User: How does this starting minibinder sit on its target, the gas vesicle protein GvpU from Bacillaceae?

Target: MAKDEILSFFVQAANHHDFSTDITLHVKGGLVTGTIISAASYFSNVKDSISEKNDVAKQLKEALKQAEESADTKQSNAEYIHLKNMSAYLAENKTTPANADLLWRGKISEVDGFFLGRISDEE

Starting design: SKDAEELAKLARIFRTIWAKLKGSGVRGYTSYAAKQVKKLARELQAMLASGNADLKEFEDKAFAFAVYAGKWLRENQ

Here is the predicted structure of the unmutated complex.
């Protein structure tokens, strides 16, 4: 419902001031851990992961480029938090593949709590 | 006013982050990031004590404080 104002501040800092740190979020379905990044960086990375094999892929890349460009707005009311190198856990079980360099996007209002730092998986 | 409300919000955010850093790991560190965090914390506190803090100036320093806090935390992994 209400957004955590500290988390919102970190998101704003990531979007506009080069803030980056490891973070772990309590969300529905467990824990999500990773490195906070800007919205622009998220859309750029998703765009760069798409091969231009057909017209649909080319259209999707163009849409993501436009999303990247509009993510540079000075809006103080960002709704989403973006992570790179994401891992997810249900209880104690990792639900994401090893070494996948996953990106993640979620609503700030859906985060129940957080802590700075990431959960490491040595196995 | 909207500026006073936004300043109060930023002050709460700053105080919360600073309190957690003091309690967990800021002590005794000599890195550039740690020194900047401490310097910016003193400046932000002085601005609040003045009673006349400018919103834009406080906001800029609060974001700089966060950036250096993030760097410092990464150094202490």
């Amino acid at each position: 419902m209400a957004k955590d104002e500290i988390l919102s501040f970190f998101v704003q800092a990531a979007n506009h001031h080069d803030f980056s740190t490891d973070i772990t979020l309590h969300v529905k379905g467990g824990l999500v851990t990773g490195t906070i990044i800007s919205a622009a960086s998220y859309f750029s990375n998703v765009k760069d992961s798409i091969s231009e094999k057909n017209d649909v892929a080319k259209q999707l890349k163009e849409a993501l480029k436009q999303a990247e460009e509009s993510a540079d707005t000075k809006q103080s009311n960002a709704e989403y938090i973006h992570l790179k190198n994401m891992s997810a856990y249900l209880a104690e079980n990792k639900t994401t593949p090893a070494n996948a360099d996953l990106l993640w996007r979620g609503k700030i209002s859906e985060v129940d709590g957080f802590f700075l730092g990431r959960i490491s998986d040595e196995e | 006013s909207k500026d006073a409300e936004e300043l109060a919000k930023l002050a709460r955010i700053f105080r919360t982050i600073w309190a957690k850093l003091k309690g967990s790991g800021v002590r005794g560190y000599t890195s550039y990031a740690a020194k900047q965090v401490k310097k910016l914390a003193r400046e932000l506190q002085a601005m609040l004590a003045s009673g006349n803090a400018d919103l834009k100036e406080f906001e800029d320093k609060a974001f700089a404080f966060a950036v250096y806090a993030g760097k410092w935390l990464r150094e202490n992994q």

Expert: The structures are computer models, and every effect on binding is predicted from them, not measured. The 77-residue binder uses its first and third helices. From the first, Lys9, Leu10, Ile13, Thr16 and Ile17 cover a target helix bearing Glu5, Ile6, Phe9 and Phe10, while Arg12 forms a salt bridge with that Glu5. From the third, Ala62, Phe63, Ala66 and Val67 cover a patch running from target Phe9 to loop residues His17 and Phe19, and Leu73 meets target Leu116.

User: Does the mutation K20E raise binding?

Expert: It does, in the prediction, so this variant becomes the parent for what follows. Neither lysine nor glutamate at binder position 20 keeps steady contact with the target, so contacts don't explain the gain.

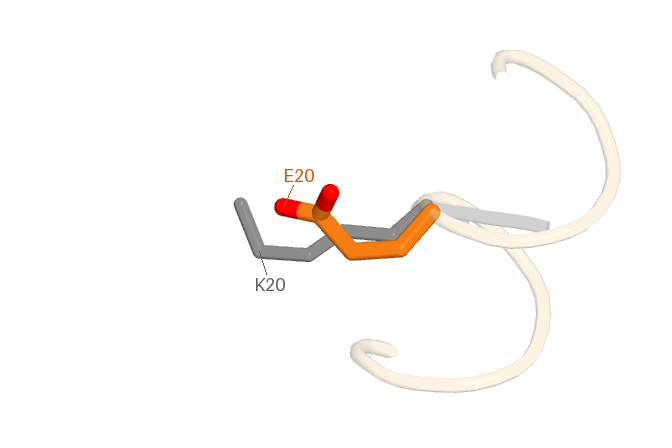
K20E, with the old side chain gray and the new one orange; target residues, blue in close-ups, are too distant to appear here. These views use one predicted model apiece and draw its polar contacts as dashes; the text goes by what most predictions agree on, which may be fewer bonds.

User: Is K9N an improvement or a regression from the parent?

Expert: A predicted regression. Binder Lys9 lies against target Glu5, and asparagine hydrogen-bonds to it instead. A long, positive side chain may suit that acidic neighbour better than a short, neutral one.

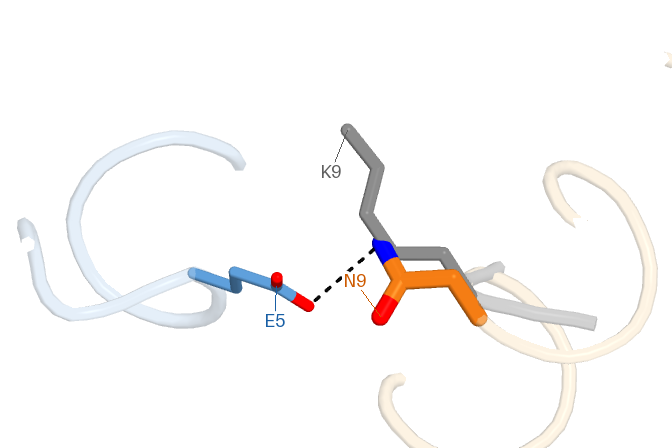
K9N beside target Glu5.

User: Should F63A be considered a downgrade?

Expert: Yes, a large predicted downgrade. Binder Phe63 spans target Phe9, Gln12, Ala13 and His17, and with alanine the binder cannot be placed reliably. A methyl group probably leaves too much of that surface uncovered.

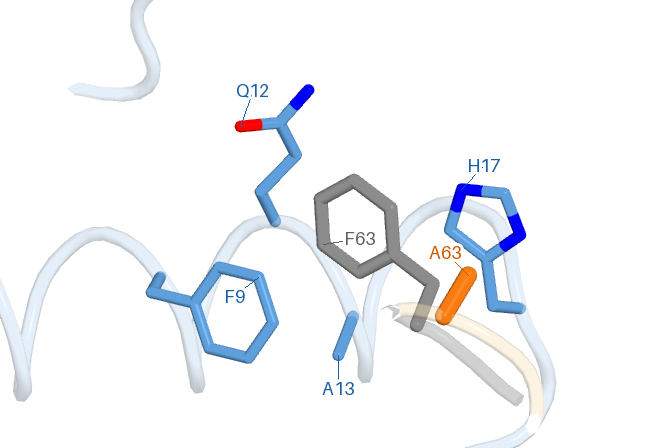
F63A laid onto the parent's pose, with target Phe9, Gln12, Ala13 and His17.

User: Does L10D with A66L weaken or strengthen the association?

Expert: It is predicted to weaken it greatly. In the parent, Leu10 touches target Phe9 and Ala66 touches target Phe9 and Phe19, while the variant has no dependable binding arrangement. A charge beside an aromatic ring or crowding by leucine could be responsible, but the pair doesn't separate them.

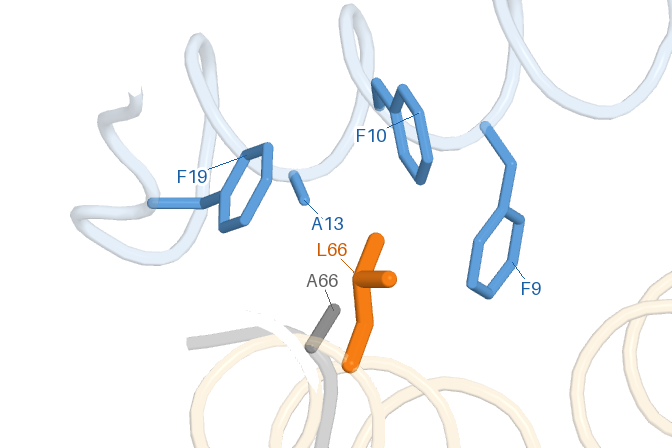
A66L among target Phe9, Phe10, Ala13 and Phe19.

User: Does F63V with A66L raise binding?

Expert: It doesn't; predicted binding falls sharply. Both binder positions originally meet target Phe9, and once they change, the model gives no trustworthy fit. Valine may cover too little and leucine may need too much room, though neither can be blamed alone.

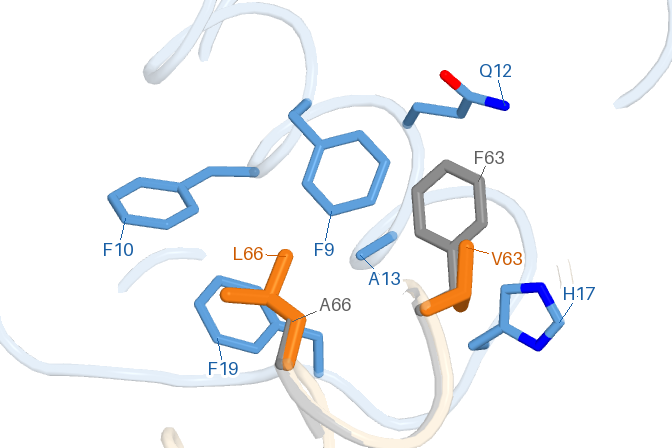
F63V and A66L with target Phe9, Phe10, Gln12, Ala13, His17 and Phe19.

User: Is L10K an improvement or a regression?

Expert: A regression in computed binding. Lysine still rests on target Phe9, as leucine does, but that ring probably prefers a nonpolar neighbour to a charged one.

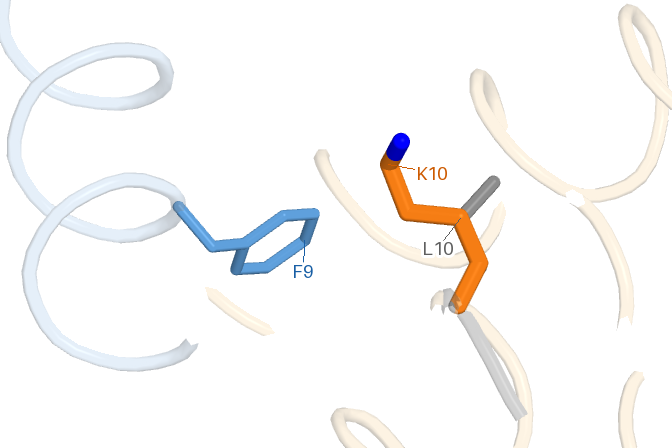
L10K next to target Phe9.

User: Is A66V with R74P a downgrade?

Expert: No, a predicted upgrade, and both mutations enter the parent. Binder Val66 keeps target Phe9 and Phe19 and also reaches Phe10, plausibly filling that aromatic patch better. Pro74 gives up the arginine's contact with target Thr21 and its salt bridge with Asp22. Binder Ile17 also shifts from target Phe9 to Ile6. This variant alone cannot assign the credit.

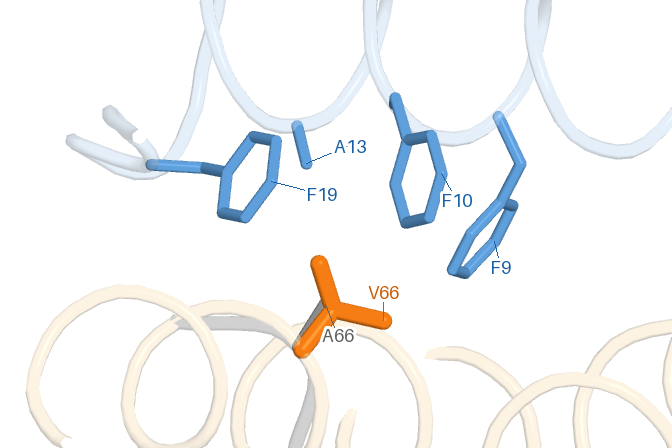
A66V among target Phe9, Phe10, Ala13 and Phe19.

User: Does V66A weaken or strengthen the association?

Expert: It weakens it greatly in the prediction. Alanine loses target Phe10, and binder Ile17 returns to target Phe9. Because Pro74 stays in place, this isolates the valine and suggests that its extra nonpolar bulk drives the preceding gain. Val66 stays.

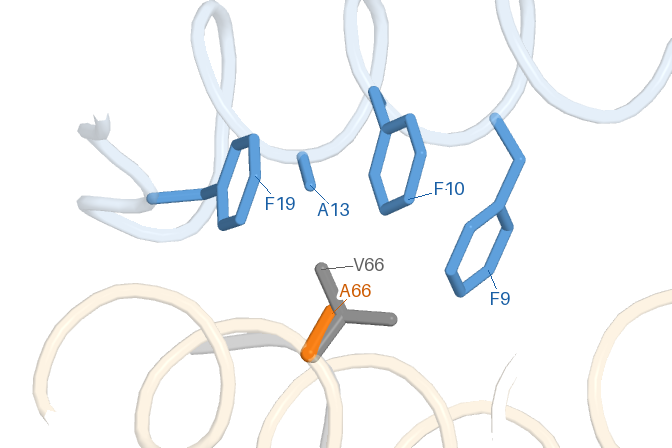
V66A with target Phe9, Phe10, Ala13 and Phe19.

User: Does S24R raise binding?

Expert: It does, as modelled, and Arg24 joins the parent. Binder Ser24 has no lasting target contact, whereas arginine lies against target Leu116, a strand residue, and hydrogen-bonds to its backbone. The longer side chain appears to bridge a gap that serine cannot.

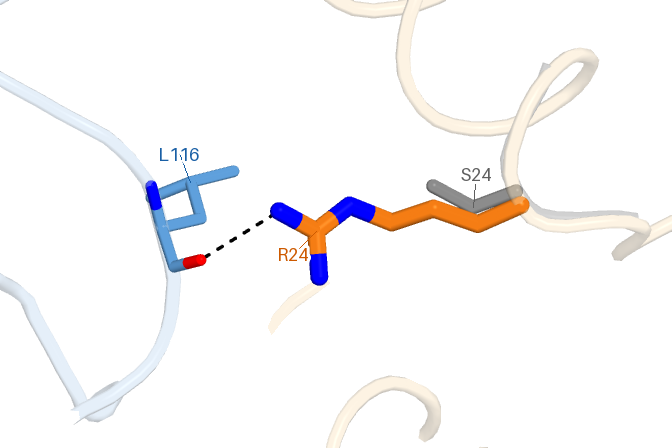
S24R beside target Leu116.

User: Is G70M an improvement or a regression?

Expert: A large predicted regression. Binder Gly70 only grazes target Phe19, Ser20 and Thr21, and methionine leaves the binder without a convincing placement. The helix probably passes too close to the target here to fit a long side chain.

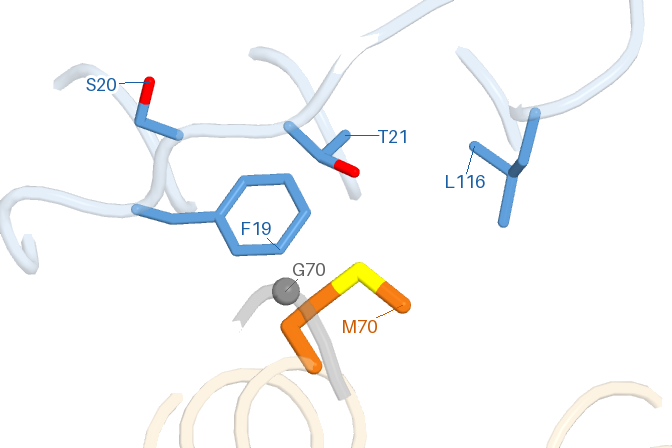
G70M with target Phe19, Ser20, Thr21 and Leu116.

User: Should I count I13N with A62V as a downgrade?

Expert: Yes, a downgrade in expected binding. Binder Asn13 keeps target Ile6 and Phe9 but loses the isoleucine's contact with Glu5, while Val62 meets target Phe9 as alanine does. Binder Ile17 gains target Phe9, and binder Leu73 gains target Thr21. A polar amide on a hydrophobic surface is a plausible cost, but it isn't isolated.

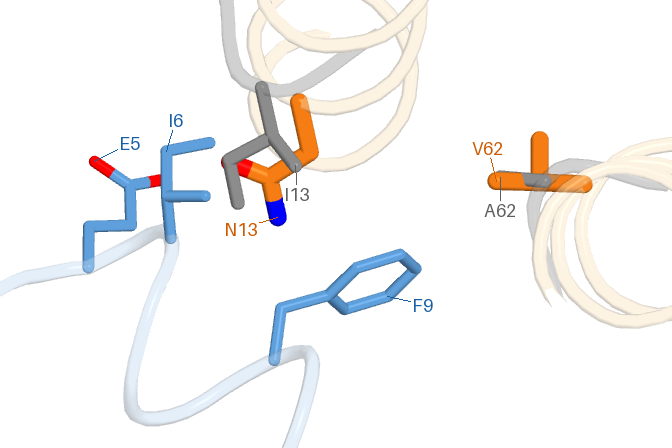
I13N and A62V with target Glu5, Ile6 and Phe9.

User: Does F63Q weaken or strengthen the association?

Expert: It weakens the modelled association. Glutamine retains target Phe9, Ala13 and His17 but loses Gln12. Binder Val67 moves from target His17 to Asp18, binder Lys71 forms a salt bridge with that aspartate, and binder Arg24 stops lying against target Leu116. Glutamine seems to supply some of the ring's reach without its broad nonpolar face.

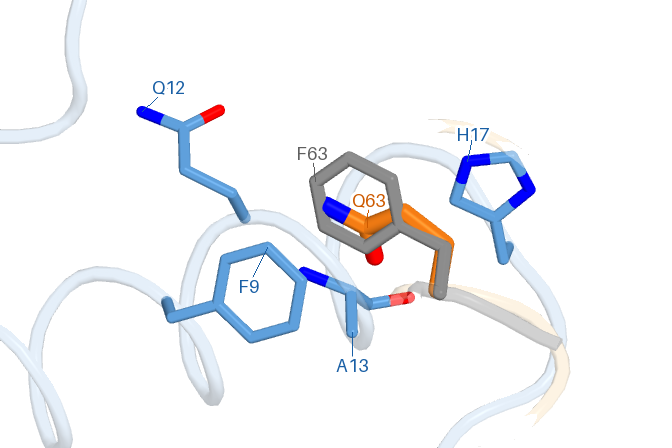
F63Q with target Phe9, Gln12, Ala13 and His17.

User: Does R24K with L73P raise binding?

Expert: It doesn't; it lowers predicted binding. Binder Lys24 preserves both the packing and the backbone hydrogen bond at target Leu116. Pro73 loses the leucine's light touch on target Thr21 and Leu116. Proline may disturb the binder's third helix, though a cost from lysine can't be excluded.

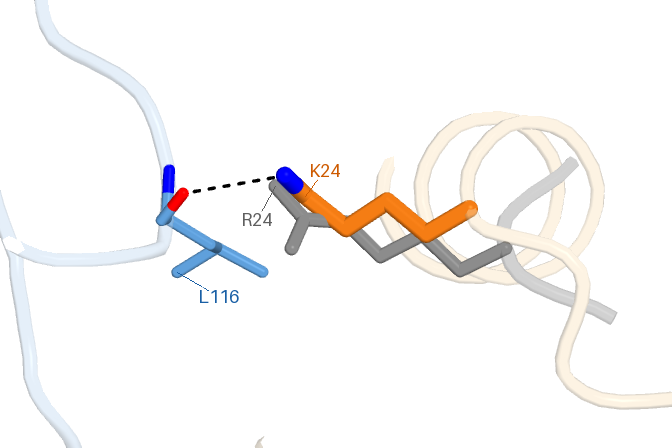
R24K beside target Leu116.

User: Is L10F an improvement or a regression?

Expert: Neither; it is predicted to perform on par, so the parent keeps Leu10. Either side chain meets target Phe9, while binder Ile17 trades target Ile6 for Phe9. Taken with the lysine variant, this suggests that nonpolar character matters more here than exact shape.

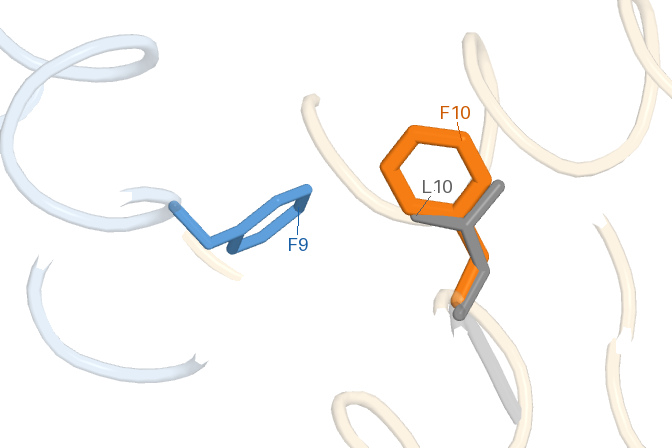
L10F next to target Phe9.

User: Would A62M be a downgrade?

Expert: No, essentially a lateral move in computed binding, and Ala62 stays. Methionine touches target Phe9 just as alanine does, and its added length finds no new partner.

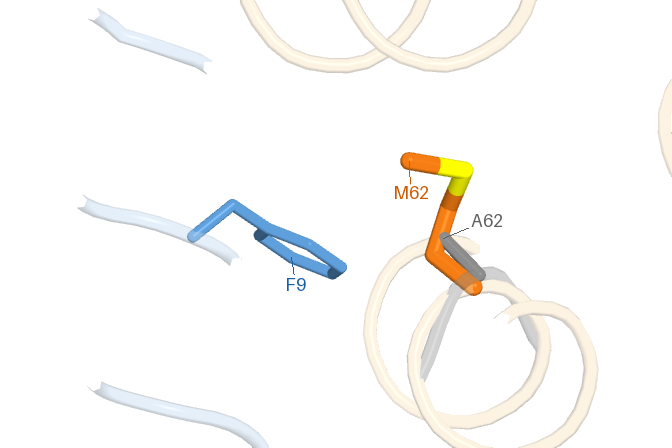
A62M next to target Phe9.

User: Does I17F with F63H weaken or strengthen the association?

Expert: It is expected to weaken it greatly. Binder Phe17 keeps target Phe10 but exchanges Ile6 for Leu116, and binder Arg24 loses its packing there. Binder His63 keeps target Phe9 and His17, adding a hydrogen bond to the latter, but loses Gln12 and Ala13. Crowding at binder position 17 or reduced coverage at 63 could each contribute.

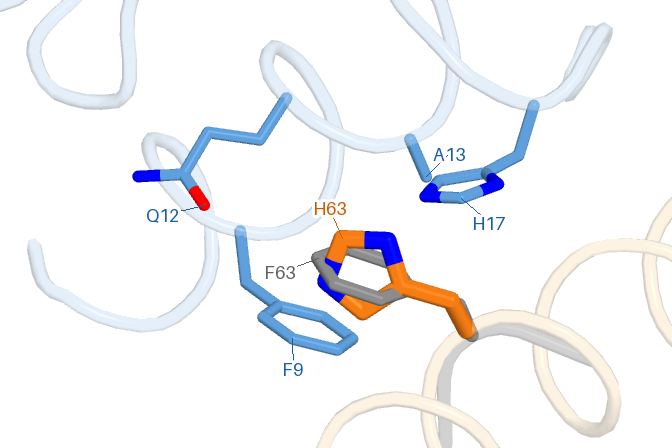
F63H with target Phe9, Gln12, Ala13 and His17.

User: Which design is best overall?

Expert: The variant carrying K20E, S24R, A66V and R74P. Its predicted binding is far better than the starting design's, and its interface is modelled with confidence.

Its sequence: SKDAEELAKLARIFRTIWAELKGRGVRGYTSYAAKQVKKLARELQAMLASGNADLKEFEDKAFAFVVYAGKWLPENQ

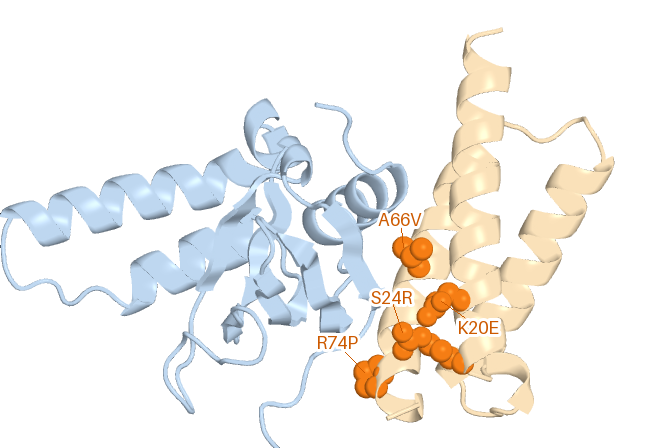
The whole final complex, with the target pale blue, the binder pale orange and side chains that differ from the start as orange spheres.

User: What does this target want from a binder?

Expert: The predictions favor nonpolar coverage of target Ile6, Phe9, Phe10 and Phe19. On the binder, the clearest preferences are phenylalanine at 63 and valine at 66, although the valine's contact with target Phe10 is absent from the final model. Binder position 10 accepts leucine or phenylalanine, and 62 accepts alanine or methionine. The isoleucines at 13 and 17 seem worth keeping, on the evidence of paired mutations only.

At the edges, the predictions favor binder Lys9 beside target Glu5 and binder Arg24 reaching the backbone of target Leu116, along with binder Glu20 for reasons the contacts leave open. On the binder, they argue against charge at 10, smaller or more polar side chains at 63, alanine at 66 and bulk at 70, and less certainly against leucine at 66 and proline at 73.